The target is a CheW-like domain-containing protein from bacterium MnTg04.

Target sequence: MSETGQELYSLLIPLAEMRLLVPRACVAEVVGFSVPEGNGSDRAWYLGNTRWDGRLVPTVSFEGCCGDQVPEAGRRSRVVIFHATGSALPGRFFGIVSQGFPQLVRVNPGVLRKEPDEKKNANLPILCQLRMVNEYPLVPDLEKLEAMIVDAGGS

Starting binder sequence: MEFNKNFEDFSEEEKKFWKEFLYRHRYLEVKVKLVNILFGGGFVSEEELKEAVDKPRDFAEKEMGMSAEEFAEMLREVYRDVFKRQ

A model of the two together, with the target as the first chain:
């Protein structure tokens, strides 16, 4: 049971111009994109609700949550359904729009380093950036993202 | 950045980062599973739930890769997190 012998299974989620890395356990399902429903928020990144598993799941653009342009949806677009990681979100799930299927990756100390981050913005839902051999994925701050969703009126 | 070196040859900063990353990753896994067990989210298998309740040492070692003592401490922290952030 050594930390050096552990391999972690994570999902590498393709966004428009970035990748997210999250534990596999955080993702309940990946579904095809459908235009989210409901009246909009005054937050462009809050897209509305996706119908899934008999639920209305608040769905966001992570890029938009970071202040970037919300990407246009396309044929490769998916909704990655996440388990809420706290109790603030009453519906217990949220969705992030991705631009393709997540990739399952094995993460161990031989393939992952922290990317130095000289200009961290505490208001963004980002914990850190990683360096993996050919990729520089972001680790999202899911708790902060959930708080942003609640503040925007999601449930 | 040297991706082929053995873990024992990592700097103390690199070792610290990996240990923190591993802990955070496992913490989030435990938190999601606990929320599903407690609130009936339907995304923890019946077998996994039964093992966690009936044989907590085995579950910690087999499914989470940690000692029972580490897992118990993490569960207490996660429980505190889930119920005290409101």

Every structure and every effect on binding here is a computed prediction, presumably reasonable but not measured.

## Design 1: M66L

M66L scores below the starting binder, our initial reference for comparison. Neither methionine nor leucine at this loop position keeps steady contact with the target. Binder R26 loses its hydrogen bond to target Q6, but any effect of the substitution is probably indirect.

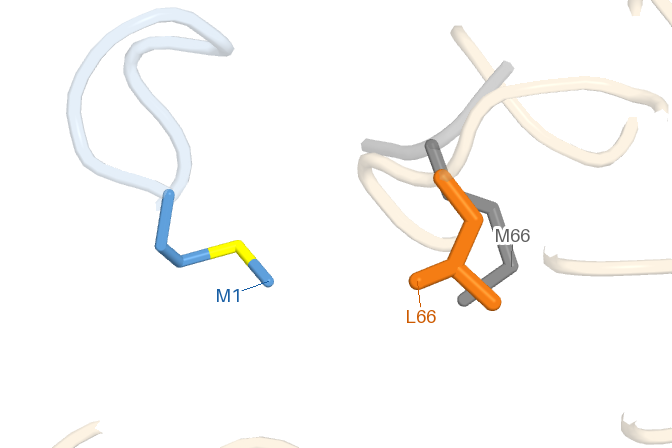
M66L near target M1, with the old side chain in gray, the new one in orange and the target in blue. Here and below, any dashes link polar atoms that lie close in one sampled model; the text counts only contacts that most of the models share.

## Design 2: N36L

N36L, in binder helix 1, is predicted to be advantageous and becomes the reference. Asparagine hydrogen-bonds to target H83, whereas leucine rests against it, and binder V32 and V35 now reach target T85. Binder R26 and K31 also lose hydrogen bonds, so nonpolar packing here appears to outweigh the polar contacts given up.

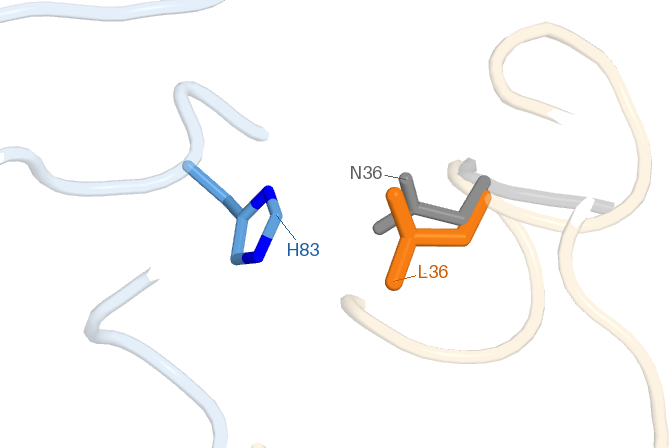
N36L beside target H83.

## Design 3: K5Y, H25I, L36S

Together, K5Y, H25I and L36S rank worse than the reference. Binder Y5 gains contact with the target's N108–G110 loop, but the binder's first two residues let go of target R113. In helix 1, I25 still touches target L8 and P23 but cannot make histidine's hydrogen bond to S10, and the small S36 loses target H83. Any of these losses could contribute.

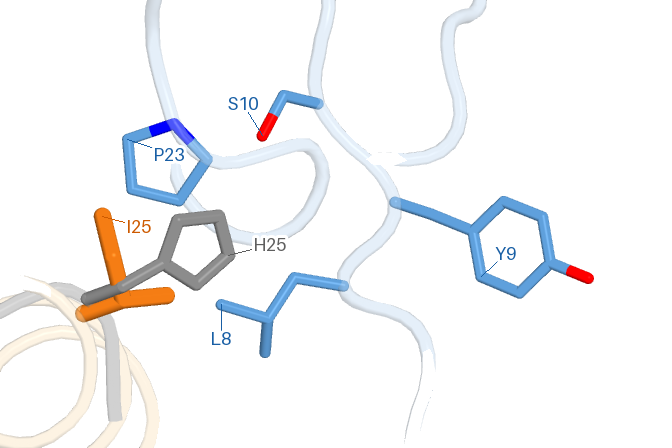
H25I with target L8, Y9, S10 and P23.

## Design 4: L22V, R26Q, R85M

The combination L22V, R26Q and R85M ranks level with the reference, which stays. The shorter V22 only grazes target L8, while Q26 keeps arginine's contact with that residue. In helix 4, M85 trades a salt bridge with target E143 for contact with G86 and S87. The bridge seems dispensable, although gains and losses may cancel.

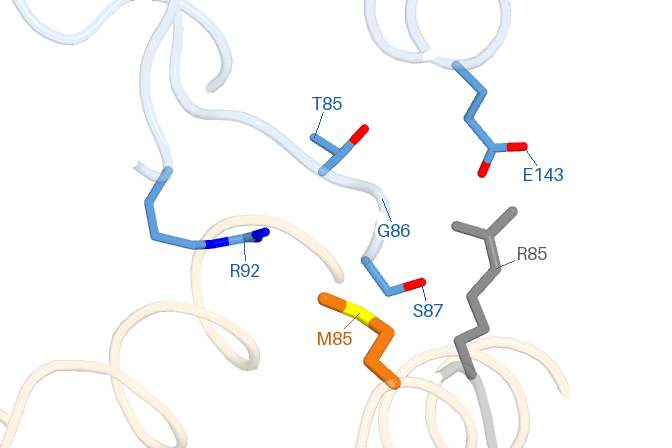
R85M with target T85, G86, S87, R92 and E143.

## Design 5: E2D

E2D is predicted to be neutral and is not kept. Both versions of this loop residue hydrogen-bond to target R113 through the backbone, which plausibly explains why a shorter side chain of the same charge changes little.

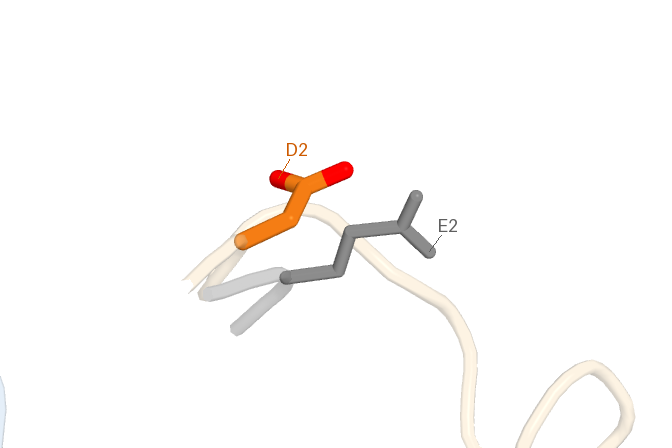
E2D, with no target residue near enough to be drawn.

## Design 6: F7W, F43K

With F7W and F43K, the design scores above the reference and replaces it. Both substitutions lie in binder loops. Tryptophan, like phenylalanine, lies against target P109, and its larger ring may cover the proline better. Position 43 has no steady target contact before or after, so lysine may simply suit an exposed site. Binder D81 also moves away from the like-charged target E143. We cannot credit either substitution alone.

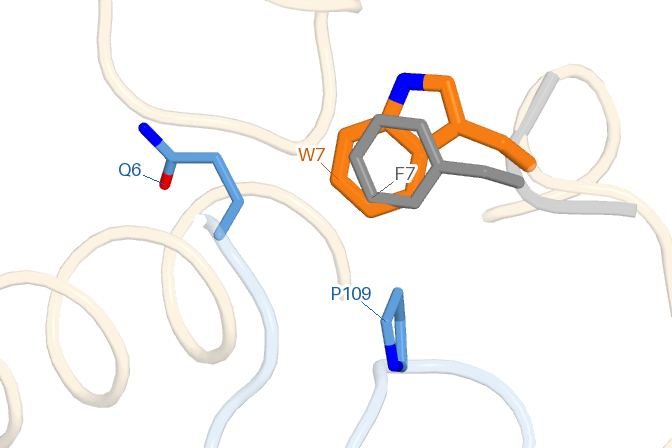
F7W with target Q6 and P109.

## Design 7: F3V, K31Q, F39D

F3V, K31Q and F39D together rank far worse, and the model cannot place this binder reliably. In the reference, binder F3 nestles among target V111, R113, R131, M132 and V133, while K31 touches target T85 and F39 touches target R92. Valine probably cannot fill the space of the F3 ring, but the other substitutions may share the blame.

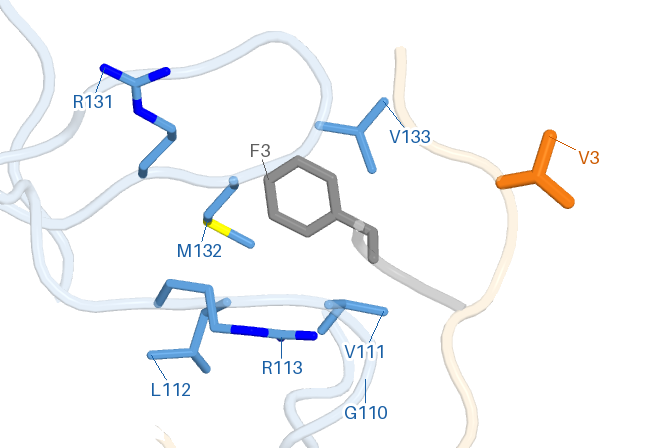
F3V laid onto the reference's pose, with target G110–R113 and R131–V133.

## Design 8: F21Y, V35Q, R85S

The set F21Y, V35Q and R85S ranks better and is carried forward as the reference. Y21 keeps an aromatic ring against target L8, L112 and L130, though it no longer reaches L21 or V107. Q35 retains valine's contact with target T85 and adds a hydrogen bond to its backbone, which valine's side chain cannot make. S85 only brushes target S87, where arginine had a backbone hydrogen bond. Elsewhere, binder W18 gains a hydrogen bond to target Q6, and binder H25 loses its bond to target S10. This comparison does not separate the three substitutions.

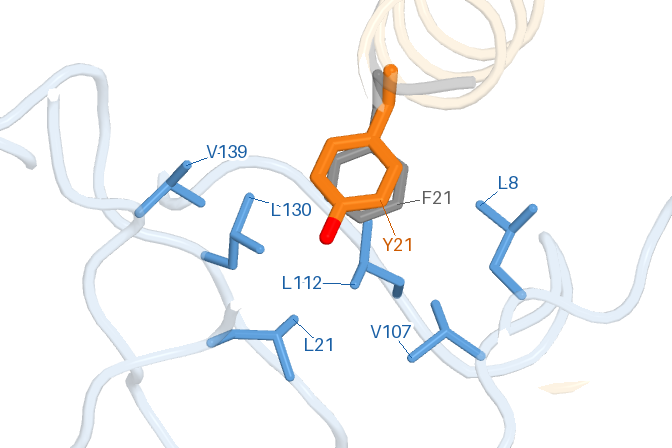
F21Y with target L8, L21, V107, L112, L130 and V139.

## Design 9: R24W

On its own, R24W is predicted to be damaging. Arginine in helix 1 lies along target L127, and tryptophan extends the contact to P23 and V139. However, the hydrogen bonds from binder W18 to target Q6 and from binder R26 to the target G5 backbone disappear. The bulky ring may shift the helix, so touching more residues need not mean a better fit.

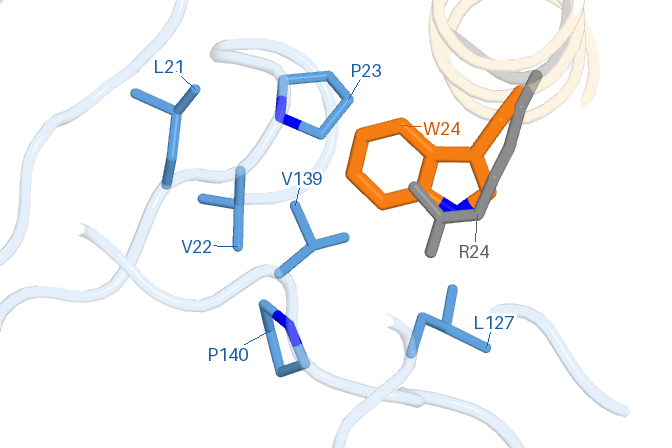
R24W with target L21, V22, P23, L127, V139 and P140.

## Design 10: L28V, Q35M, L36V

L28V, Q35M and L36V, all in helix 1, jointly score below the reference. Leucine 28 spans target P23, C26 and T85, whereas valine reaches only P23. M35 loses glutamine's hydrogen bond to the target T85 backbone and merely skims that loop, while V36 still meets target H83. Reduced packing and the missing bond are both plausible causes.

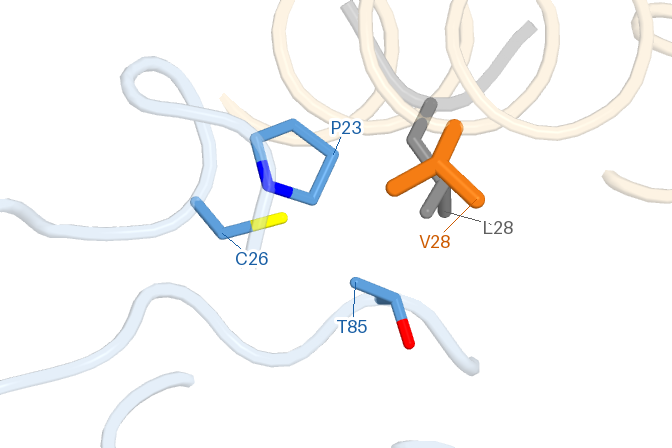
L28V with target P23, C26 and T85.

## Design 11: L22V, R26Y, L28A

A design carrying L22V, R26Y and L28A ranks worse. Position 22 touches the target only lightly either way. Y26 keeps contact with target L8 but loses arginine's hydrogen bond to the G5 backbone, and A28 hardly reaches target P23 and C26. Since L22V also occurs in the neutral design 4, suspicion falls more on the other two.

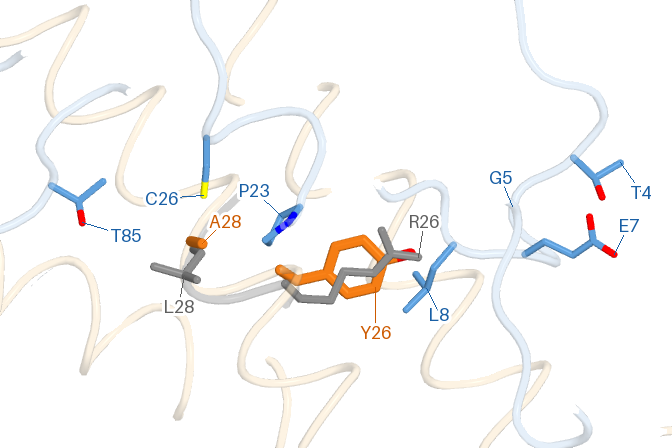
R26Y and L28A with target T4, G5, E7, L8, P23, C26 and T85.

## Design 12: F10Y, R24L

Pairing F10Y with R24L puts the design far below the reference. In the binder's opening loop, Y10 keeps target P109 and gains a hydrogen bond to the G110 backbone, but loses R113, as does binder F17. The shorter L24 makes only marginal contact with target L127. Looser packing at both sites may matter, though the contacts do not fully explain so large a drop.

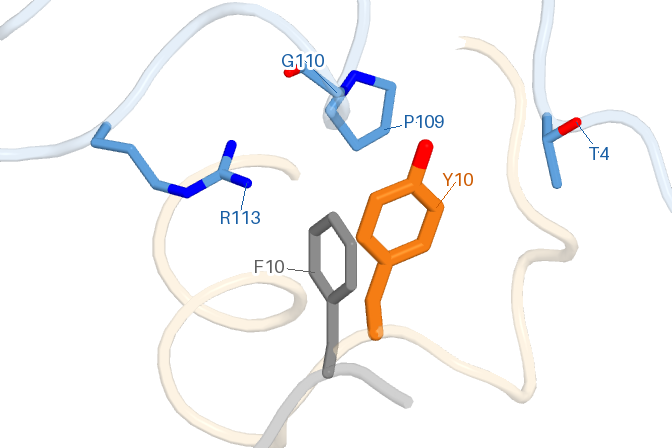
F10Y with target T4, P109, G110 and R113.

## Design 13: R26K, L28E, E63D

R26K, L28E and E63D are together predicted to be severely damaging, leaving no trustworthy arrangement of the complex. L28E is the chemical suspect, since it brings a charge to the largely nonpolar patch of target P23, C26 and T85. Lysine may also fail to reproduce the hydrogen bond from binder R26 to target G5, a residue that binder E63 only grazes in the reference.

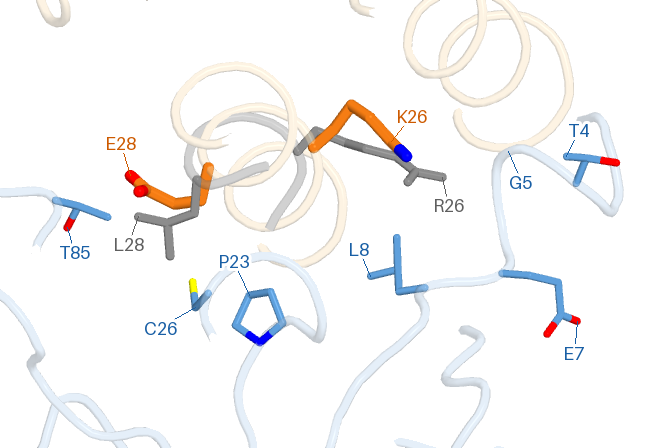
L28E and R26K laid onto the reference's pose, with target T4, G5, E7, L8, P23, C26 and T85.

## Design 14: Y21F

Y21F, which undoes one substitution from design 8, scores below the reference. Phenylalanine keeps the contacts with target L8, L112 and L130 and regains L21, but binder E14 loses its salt bridge to target R113 and binder W18 its hydrogen bond to target Q6. This comparison isolates a preference for tyrosine. Its hydroxyl has no steady target partner in the reference, so it may act by influencing how the helix sits.

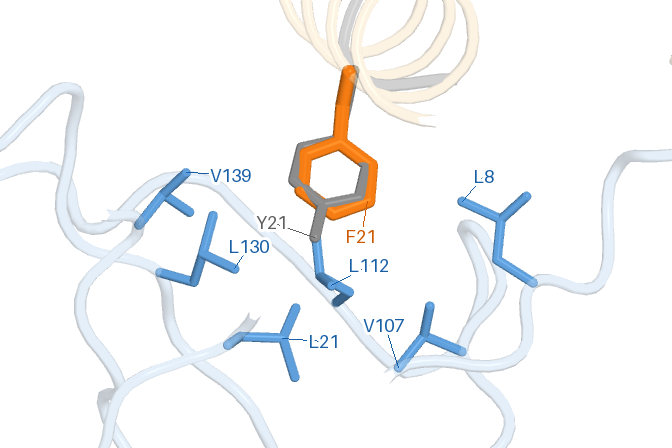
Y21F with target L8, L21, V107, L112, L130 and V139.

## Design 15: F17K, R24A, F39W

Combined, F17K, R24A and F39W rank far worse, and the binder's position becomes uncertain. Lysine replaces a ring that lies among target L112, R113, K114 and L130, bringing positive charge close to two basic residues. Alanine removes the long side chain that meets target L127. Binder F39 has no steady contact in the reference, making the first two substitutions the likelier causes.

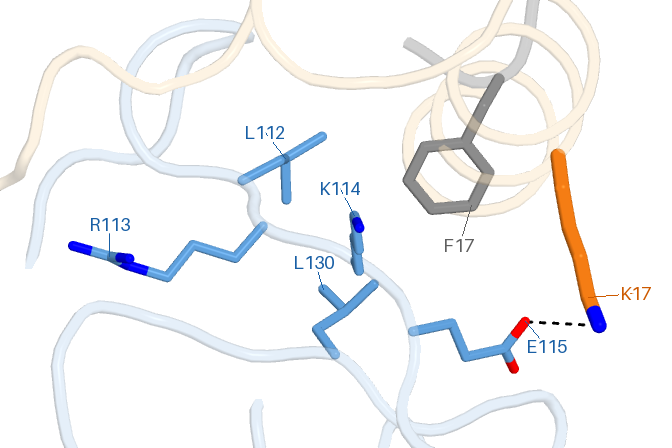
F17K with target L112, R113, K114, E115 and L130.

## What the target wants from a binder

Design 8 is the best overall and ranks far better than the start, with a confidently predicted interface. It carries F7W, F21Y, V35Q, N36L, F43K and R85S.

Final binder sequence: MEFNKNWEDFSEEEKKFWKEYLYRHRYLEVKVKLQLILFGGGKVSEEELKEAVDKPRDFAEKEMGMSAEEFAEMLREVYRDVFKSQ

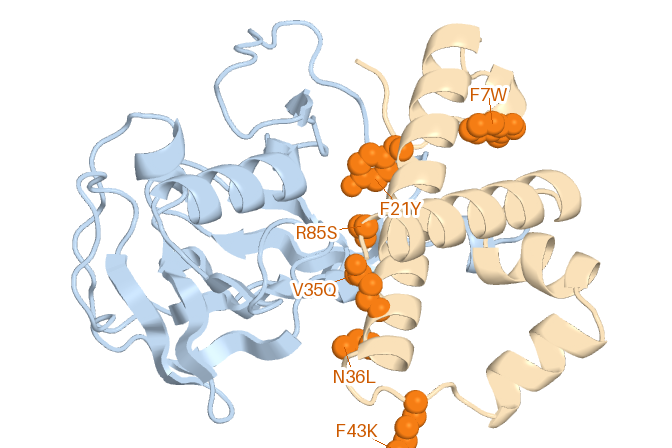
The final complex, with the target in pale blue, the binder in pale orange and the side chains that differ from the start as orange spheres.

The predictions favor an interface carried by the binder's opening loop and helix 1. Aromatic side chains at binder positions 3, 7, 10, 17 and 18 cover the target's V107–K114 and L130–V133 stretches, and binder E14 pairs with target R113. Further along the helix, the favored residues are tyrosine at 21 against target L8, L112 and L130, arginine at 24 along target L127, and leucines at 28 and 36 against target P23, C26, T85 and H83. Long polar side chains at binder positions 26 and 35 supply hydrogen bonds to the target backbone.

Single substitutions support leucine over asparagine at 36, tyrosine over phenylalanine at 21 and arginine over tryptophan at 24. The other interface preferences are inferred from contacts and combined changes. With that caution, the predictions argue against shrinking binder F3 or L28, putting charge at 17 or 28, and shortening R24. They also discourage adding bulk or hydrogen bonds at the expense of the surrounding fit.